The surface that this nanobody covered on a bacterial NADPH-dependent oxidoreductase was built from β-strand, flanking helices and the loops between them, with hydrophobic side chains lying among lysines and glutamates. All complex structures were predicted, and effects on binding were estimated from their computed interfaces, not measured.

Target sequence: MTSSKLKIGVIYGSAREGRFGDVIGAWLLSRLEEHPDVTIEIIDPREMDTSVRHKSDTPSAIKLREVLGRSDGFIVLVPEYNRSYPAALKAALDLAYGEWQAKAVAFVSYGGVSGGLRAVEHLRQVFAELHTVSIRDGVSFPNAWQYREENGQFNPPAEAETALALMLDKLFWWTQALKAARAAQPYDKAA

Starting nanobody, numbered sequentially along the chain: EVQLVESGGGLVQPGGSLRLSCAASGFTIDRYEMSWVRQAPGKGLEWIGRIIYDDDTNYNPSLKSLVTISRDNSKNTLYLQMNSLRAEDTATYYCARGLFTNAFAPPDNLGLLAYWGQGTTVTVSS

Structure prediction before any mutation:
Amino acid sequence: MTSSKLKIGVIYGSAREGRFGDVIGAWLLSRLEEHPDVTIEIIDPREMDTSVRHKSDTPSAIKLREVLGRSDGFIVLVPEYNRSYPAALKAALDLAYGEWQAKAVAFVSYGGVSGGLRAVEHLRQVFAELHTVSIRDGVSFPNAWQYREENGQFNPPAEAETALALMLDKLFWWTQALKAARAAQPYDKAA
Amino acid sequence: EVQLVESGGGLVQPGGSLRLSCAASGFTIDRYEMSWVRQAPGKGLEWIGRIIYDDDTNYNPSLKSLVTISRDNSKNTLYLQMNSLRAEDTATYYCARGLFTNAFAPPDNLGLLAYWGQGTTVTVSS
Repeated sequence: MTSSKLKIGVIYGSAREGRFGDVIGAWLLSRLEEHPDVTIEIIDPREMDTSVRHKSDTPSAIKLREVLGRSDGFIVLVPEYNRSYPAALKAALDLAYGEWQAKAVAFVSYGGVSGGLRAVEHLRQVFAELHTVSIRDGVSFPNAWQYREENGQFNPPAEAETALALMLDKLFWWTQALKAARAAQPYDKAA
Repeated sequence: EVQLVESGGGLVQPGGSLRLSCAASGFTIDRYEMSWVRQAPGKGLEWIGRIIYDDDTNYNPSLKSLVTISRDNSKNTLYLQMNSLRAEDTATYYCARGLFTNAFAPPDNLGLLAYWGQGTTVTVSS
């Protein structure tokens, strides 16, 4: 049986200097390293020129579409800003369309009391418009700074590790299923 | 357990060609950014180029016409082909493993290269 590696894009939601997403992201990436059948590509809006003018011909926009196009599925690591998701994330989402279609996305969220879940629910509507399947399983971190150790490492509770393992198991299942479906019949055939 | 072993260095005349190999163990090279870096005697580190899992490459503009980076995933081996070699190409050549691919990050950031081989020496001498 020939297996091909799944290509997962890990998308950061915040572009802030000093964002807590870097702390959680290091933990997330270390857990993804334990999955040798998966290839990871980092998609970080902090490293992009994603202005609100939505210019689709910039080098960043072109590169973003290339990376999204070759991705089989996604993880979005997102804080809750003002009961929603950060503007920098929306700017990146708006630079592509077909590259999102018929792919799965999972969420790792953080924030205050809500753990970023309100941002996640808003993003499910955005991804529905983009023809992306947002999966049920995810990870949320209420008051995430409480899990930062004195050495700077993120040490979440065992329940979060269990939730991540389940999220990844389901994400990889959906990602493989949708990859096979797109290979068998292109999603945009009706056009 | 991560190991990178360069080979294929040696003495070569100006104008010649050489292919360096980097055998990787403890990880699969197509999961990470893989880079070649060199250090001429008495000089600092100079980034040569990188390859990511999609065979997408970036090169130091000053070396781009002289070098080609490739890999053979079945052998878990990274290659550096060098052509039209000059005396100034005399250096120790290292392969190095970066982090997971980040196409938006500058490809020449040597600070992100966590694992390095011991290097192979190339001497270009008339």

The binder's CDR1 sat by target Lys5 and the stretch from Leu32 to Val38, and its CDR2 by target Lys7, Thr39 and Glu41. CDR3 crossed the target strand at Ile42, reaching from Leu29 in one helix to Val67 in another. Each mutant was built on and compared with the template, the best design so far, beginning with this one.

The first mutant was Y32K+D56N+A105H. Binder Tyr32 had hydrogen-bonded to target Glu33, while Asp56 and Ala105 had only grazed target Arg70 and Glu47, respectively. Relative to the template, predicted affinity was greatly lowered. The complex could not be modeled reliably, so no single swap could be blamed.

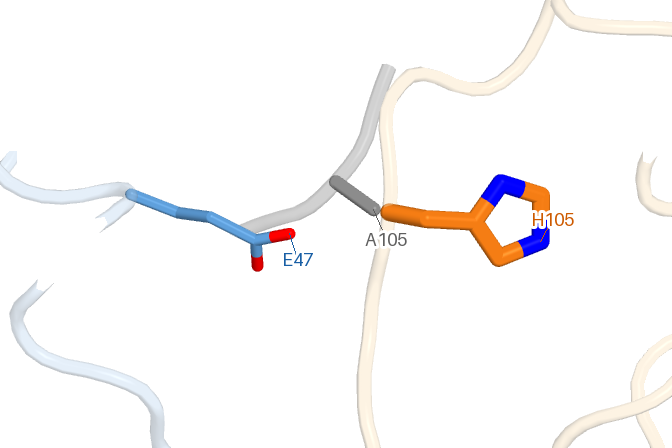
A105H beside target Glu47, with the mutant laid onto the template's pose, the old side chain in gray, the new one in orange and the target residue in blue. The close-ups each come from a single predicted structure, whose polar contacts are dashed; the description keeps to bonds found in a majority of the models.

Y53H replaced a binder tyrosine that lay against target Lys7, Thr39 and Glu41 and hydrogen-bonded to the last. The modeled complex suggested that binding was about unchanged. His53 kept only the packing against target Glu41, which implied that the tyrosine's other contacts brought little net benefit.

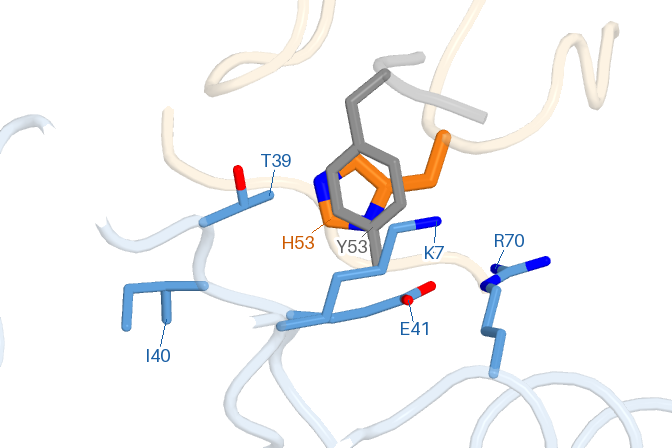
Y53H with target Lys7, Thr39 and Glu41.

R31I replaced a binder arginine that rested on target Pro36 and hydrogen-bonded to the target backbone at Leu32, Glu33, His35 and Val38. Once it was introduced, the nanobody became a far weaker binder in the prediction. No dependable placement emerged. Arginine can donate hydrogen bonds to the carbonyls exposed where a helix ends, and isoleucine's inability to do so probably removed an anchor.

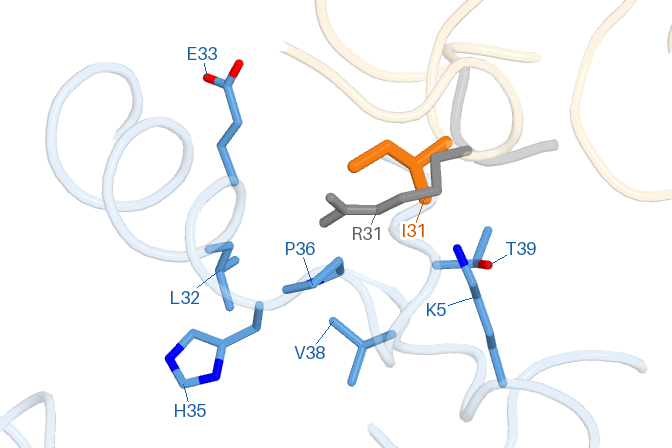
R31I with target Leu32, Glu33, His35, Pro36 and Val38.

Y53L returned to the binder tyrosine over target Lys7, Thr39 and Glu41. What it did to predicted binding was strengthen it, and this mutant became the template. Leu53 rested against target Thr39, and binder Asp56 gained a salt bridge to target Lys63. A compact aliphatic side chain may have let CDR2 settle better than either the tyrosine or histidine ring did.

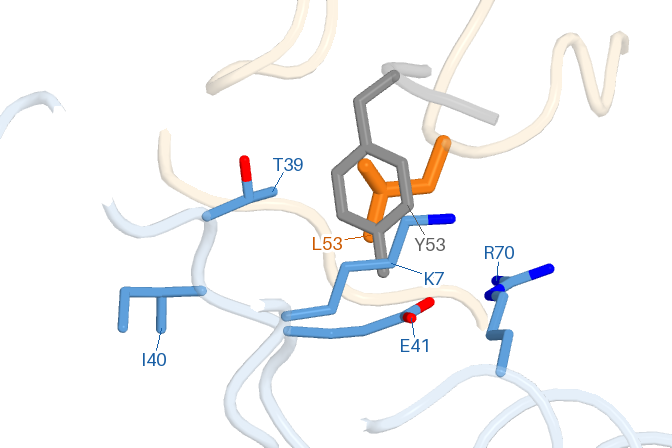
Y53L with target Lys7, Thr39 and Glu41.

Y32F+D56E+L99R involved all three binder CDRs. Tyr32 had lain against and hydrogen-bonded to target Glu33, Asp56 had paired with target Lys63, and Leu99 had no consistent partner. Given these swaps, the nanobody was expected to bind better, and all three entered the template. Phe32 still lay against target Glu33, Glu56 kept the salt bridge, and Arg99 made no lasting contact. The contacts neither explained the gain nor singled out a swap.

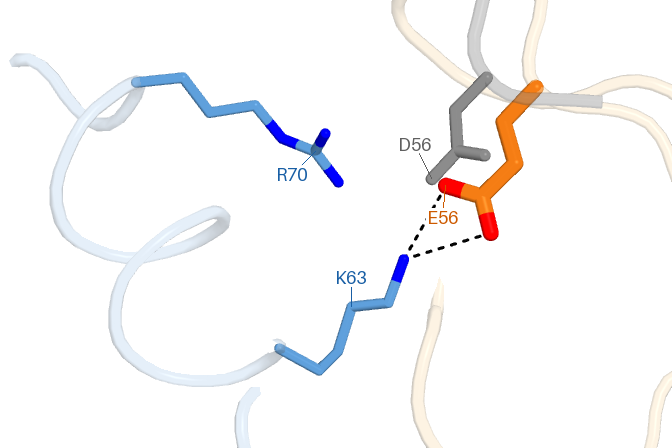
D56E with target Lys63 and Arg70.

Next came R31L, at the binder arginine that held the target backbone around His35 and leaned on target Lys5 and Pro36. Computed affinity was lowered relative to the template. Leu31 touched target Lys5 and Thr39 but made no hydrogen bonds, and the interface shifted. Binder Asp30 lost its salt bridge, and Phe32 and Leu53 lost their packing against target Glu33 and Glu41. New bonds from binder Arg99 to target Glu33 and from binder Thr101 to target Ile40 apparently could not replace the arginine's hold.

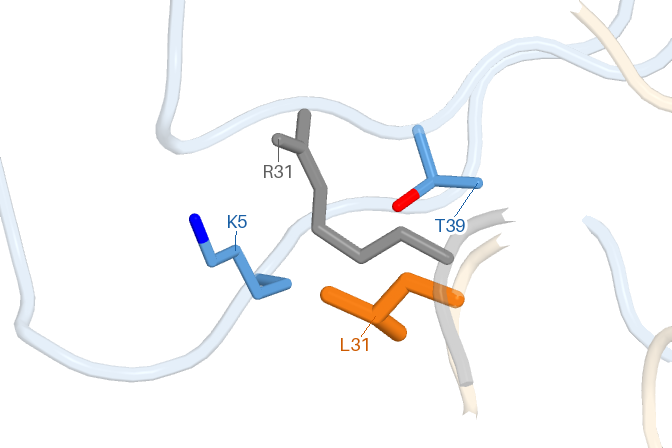
R31L with target Lys5 and Thr39, the old binder laid onto the new pose.

In T28N+R97P+F100V, binder Thr28 had brushed target Lys5, Arg97 had formed a salt bridge with target Glu33, and Phe100 had covered target Leu29, Glu33 and Ile40. Modeling suggested that the combination loosened binding greatly. The binder's position was left uncertain. Lost charge pairing, a smaller hydrophobic side chain and proline's restriction of the backbone were all plausible causes.

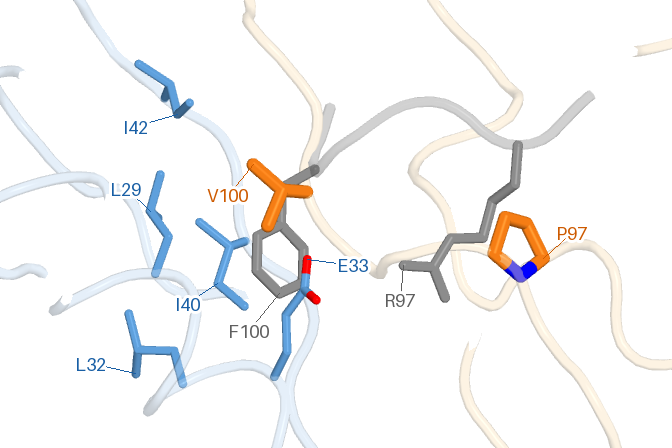
R97P+F100V with target Leu29, Glu33 and Ile40.

R31V+F104I+A105R changed the binder's backbone-binding Arg31, its Ala105 at the edge of target Glu47, and its Phe104, which nestled among target Ile43, Glu47, Met48, Lys63, Leu64 and Val67. With these in place, the nanobody became a much weaker predicted binder. It found no trustworthy orientation. Losing Arg31 might have sufficed, though isoleucine may also have underfilled the ring's pocket.

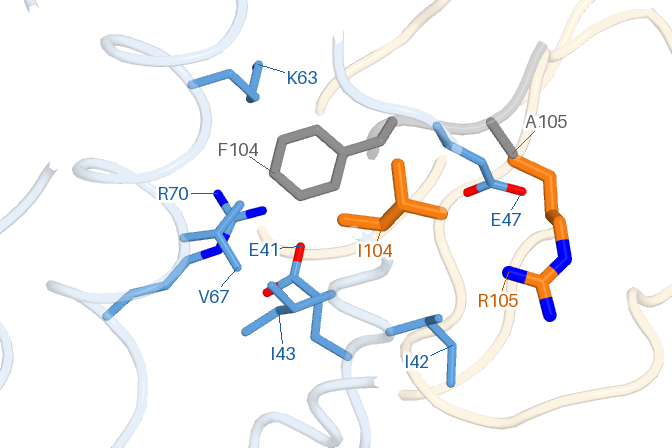
F104I+A105R laid onto the template's pose, with target Ile43, Glu47, Lys63 and Val67.

R31Y+D54E+R99H altered binder Arg31 again, along with Asp54, the partner of target Lys7, and the unengaged Arg99. Its effect on computed binding was to weaken it severely. No reliable contacts could be read. Tyrosine was unlikely to reproduce the arginine's hydrogen bonds, but the swaps could not be separated.

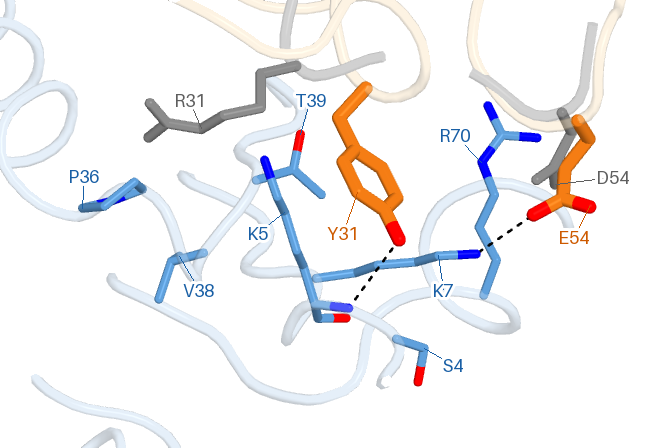
R31Y+D54E with target Lys5, Lys7, Pro36 and Val38.

R31K+E56D kept the charges of two binder residues, one bonded to the target backbone and the other to target Lys63. Given this pair, the nanobody was predicted to bind far worse. The model offered no convincing complex. Since aspartate at position 56 had reached target Lys63 in an earlier template, R31K was the likelier cause, suggesting that positive charge could not stand in for arginine's broad, flat guanidinium group.

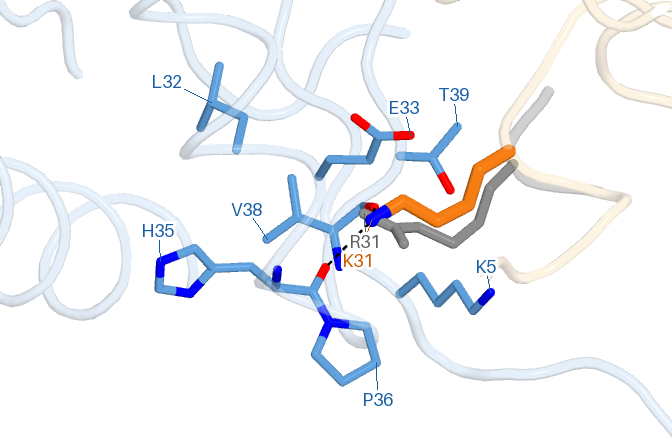
R31K with target Leu32, Glu33, His35 and Val38.

R31V+T101W+A105R changed binder Arg31 at the target helix end, Ala105 near target Glu47, and Thr101, which lay on target Glu41 and shared a backbone hydrogen bond with target Ile42. Predicted affinity fell far below the template's. The binding mode was unresolved, and with Arg31 gone, little could be inferred about tryptophan's bulk.

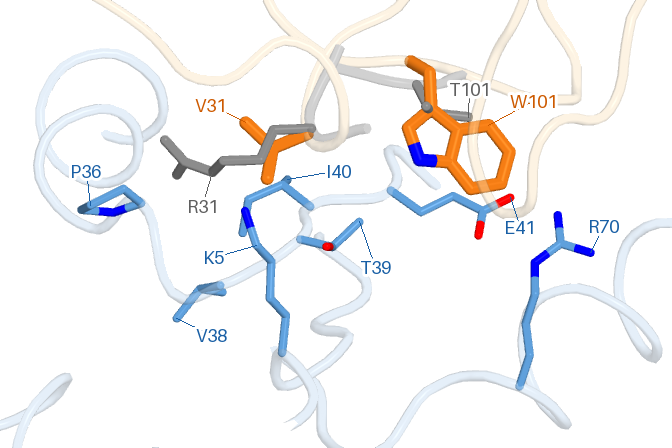
R31V+T101W with target Pro36, Val38, Ile40 and Glu41.

In D30S+A103D, binder Asp30 had formed a salt bridge with target Lys5, and Ala103 had touched target Lys63. The modeling pointed to much looser binding. It gave no secure placement. The missing salt bridge could have contributed, as could a new carboxylate close to target Glu41 and Val67.

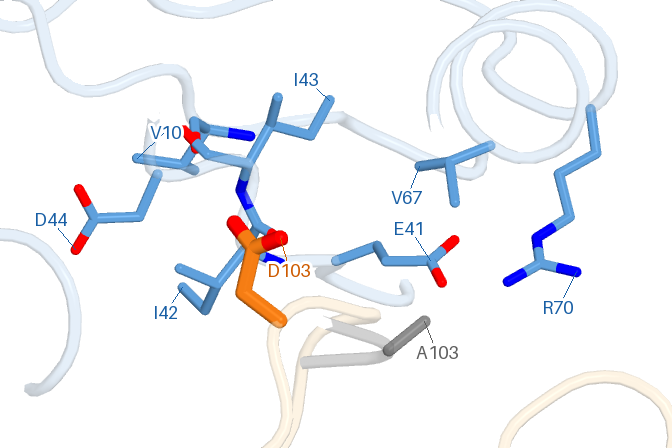
A103D laid onto the template's pose, with target Glu41, Ile43, Asp44 and Val67.

F32Y+R97G+F100G changed three binder residues that met target Glu33, with Phe100 also covering target Leu29 and Ile40. Once these were introduced, the modeled nanobody became a far weaker binder. Tyr32 stayed against target Glu33, but Gly97 lost contact and Gly100 only skimmed target Ile40. Binder Arg99 and Tyr115 took up bonds to target Glu33, while binder Asn102 lost its bond to target Glu47. The glycines probably uncovered the hydrophobic patch and made CDR3 more flexible.

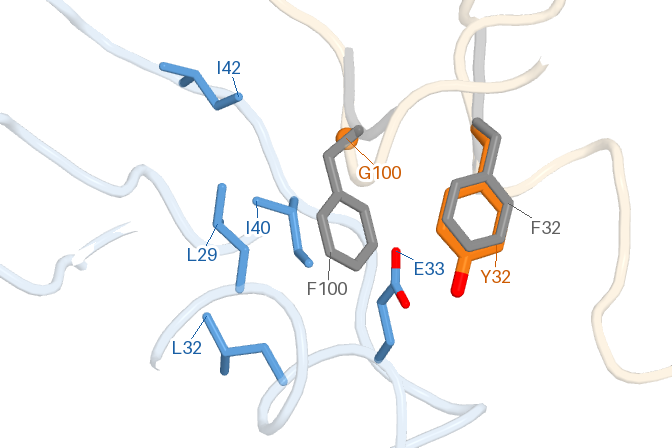
F32Y+F100G with target Leu29, Glu33 and Ile40.

T101V+A105T replaced the binder threonine along target Glu41 and Ile42 and the alanine just reaching target Glu47. What the pair did to predicted binding was weaken it. Val101 preserved the threonine's contacts and Thr105 pressed against target Glu47, but binder Glu56 lost its salt bridge to target Lys63. A small shift caused by either swap may have been responsible.

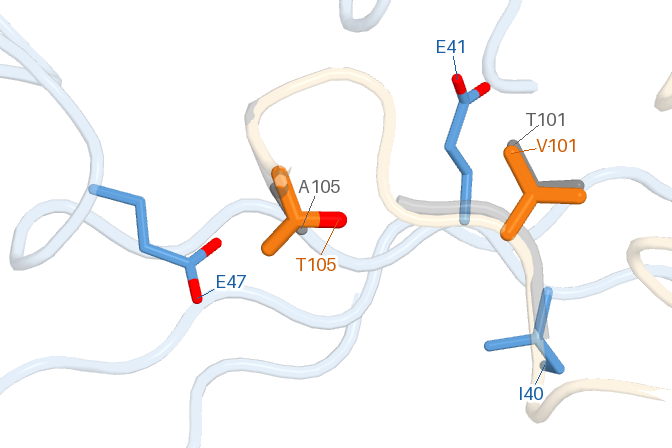
T101V+A105T with target Ile40, Glu41 and Glu47.

D30N+F104Y+A105V altered the binder's partner for target Lys5, its ring in the pocket by target Met48 and Leu64, and its alanine near target Glu47. Given these swaps, the nanobody was expected to bind much worse. Its placement was too uncertain to interpret. A neutralized charge, a buried hydroxyl or crowding at position 105 might each have been costly.

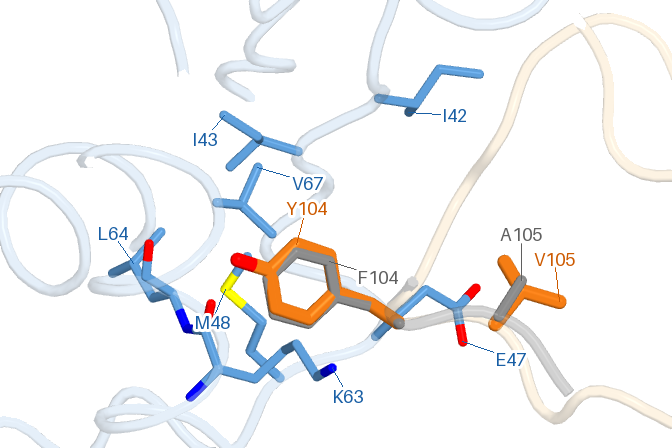
F104Y+A105V with target Ile43, Glu47, Met48 and Leu64.

In T28S+N102F, binder Thr28 had made glancing contact with target Lys5, while Asn102 had lain on target Ile42 and hydrogen-bonded to target Glu47. Predicted affinity was raised, and this mutant became the template. Ser28 remained peripheral, whereas Phe102 settled against target Tyr12, Leu29 and Ile42. Binder Ala103 left target Lys63 for Glu41 and gained a backbone hydrogen bond with target Ile42, and binder Phe104 traded target Ile43 and Val67 for Ser60. Burial of hydrophobic surface by the new ring was a plausible reason, although neither swap was tested alone.

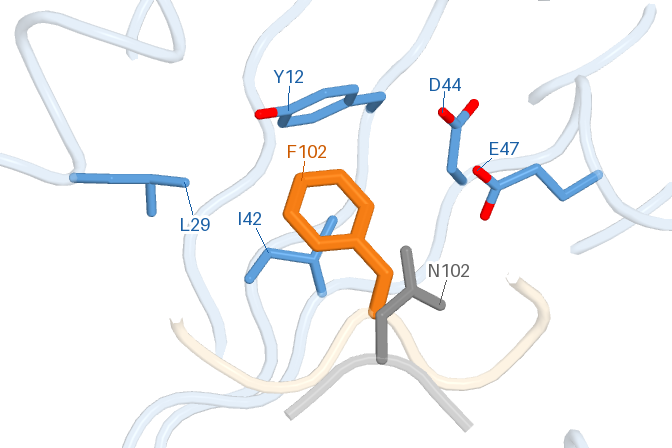
N102F with target Tyr12, Leu29, Ile42 and Glu47.

A105Y replaced a binder alanine whose backbone now hydrogen-bonded to target Glu47. The modeled complex suggested that it loosened binding greatly. Tyr105 lay against target Asp44 and Glu47 and hydrogen-bonded to Asp44, but the backbone bond was gone, and binder Ala103 no longer touched target Glu41. The large ring seemed to gain its contacts at the expense of the loop's fit.

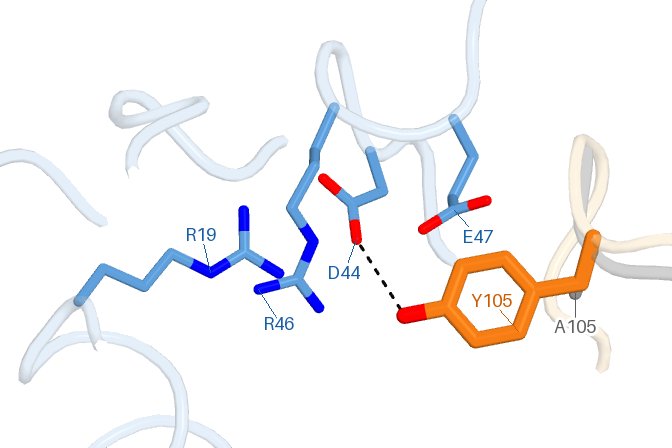
A105Y with target Arg19, Asp44, Arg46 and Glu47.

The best design overall carried T28S+Y32F+Y53L+D56E+L99R+N102F. It was predicted to bind far better than the start, and its interface was modeled with confidence.

Final sequence: EVQLVESGGGLVQPGGSLRLSCAASGFSIDRFEMSWVRQAPGKGLEWIGRIILDDETNYNPSLKSLVTISRDNSKNTLYLQMNSLRAEDTATYYCARGRFTFAFAPPDNLGLLAYWGQGTTVTVSS

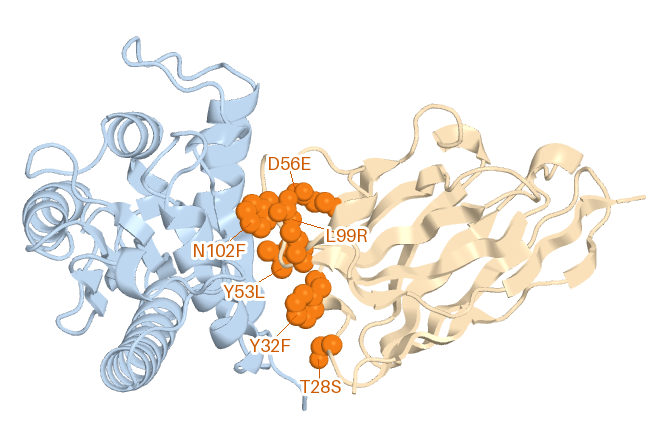
The whole final complex, with the target in pale blue, the binder in pale orange and the side chains that differ from the start as orange spheres.

The predictions favored a binder with arginine at position 31, bonded to the target backbone where the helix ends after Glu33. Every mutant lacking it fared worse, including one with lysine. They also favored phenylalanines at binder positions 100 and 102, over the hydrophobic patch around target Leu29, and at 104, by target Met48 and Leu64, although these were only changed alongside other swaps. Between the rings, the small binder residues Thr101 and Ala103 paired their backbone with target Ile42. At binder position 53, leucine was preferred to tyrosine or histidine.

Around this core, the favored design matched the target's charges: binder Asp30, Asp54 and Glu56 met target Lys5, Lys7 and Lys63, respectively, and binder Arg97 met target Glu33. The predictions argued most directly against replacing binder Arg31 or putting a bulky ring in place of Ala105. On the weaker evidence of combined swaps, they also argued against shrinking the CDR3 phenylalanines, adding polar groups at positions 103 and 104, or giving up the surrounding salt bridges.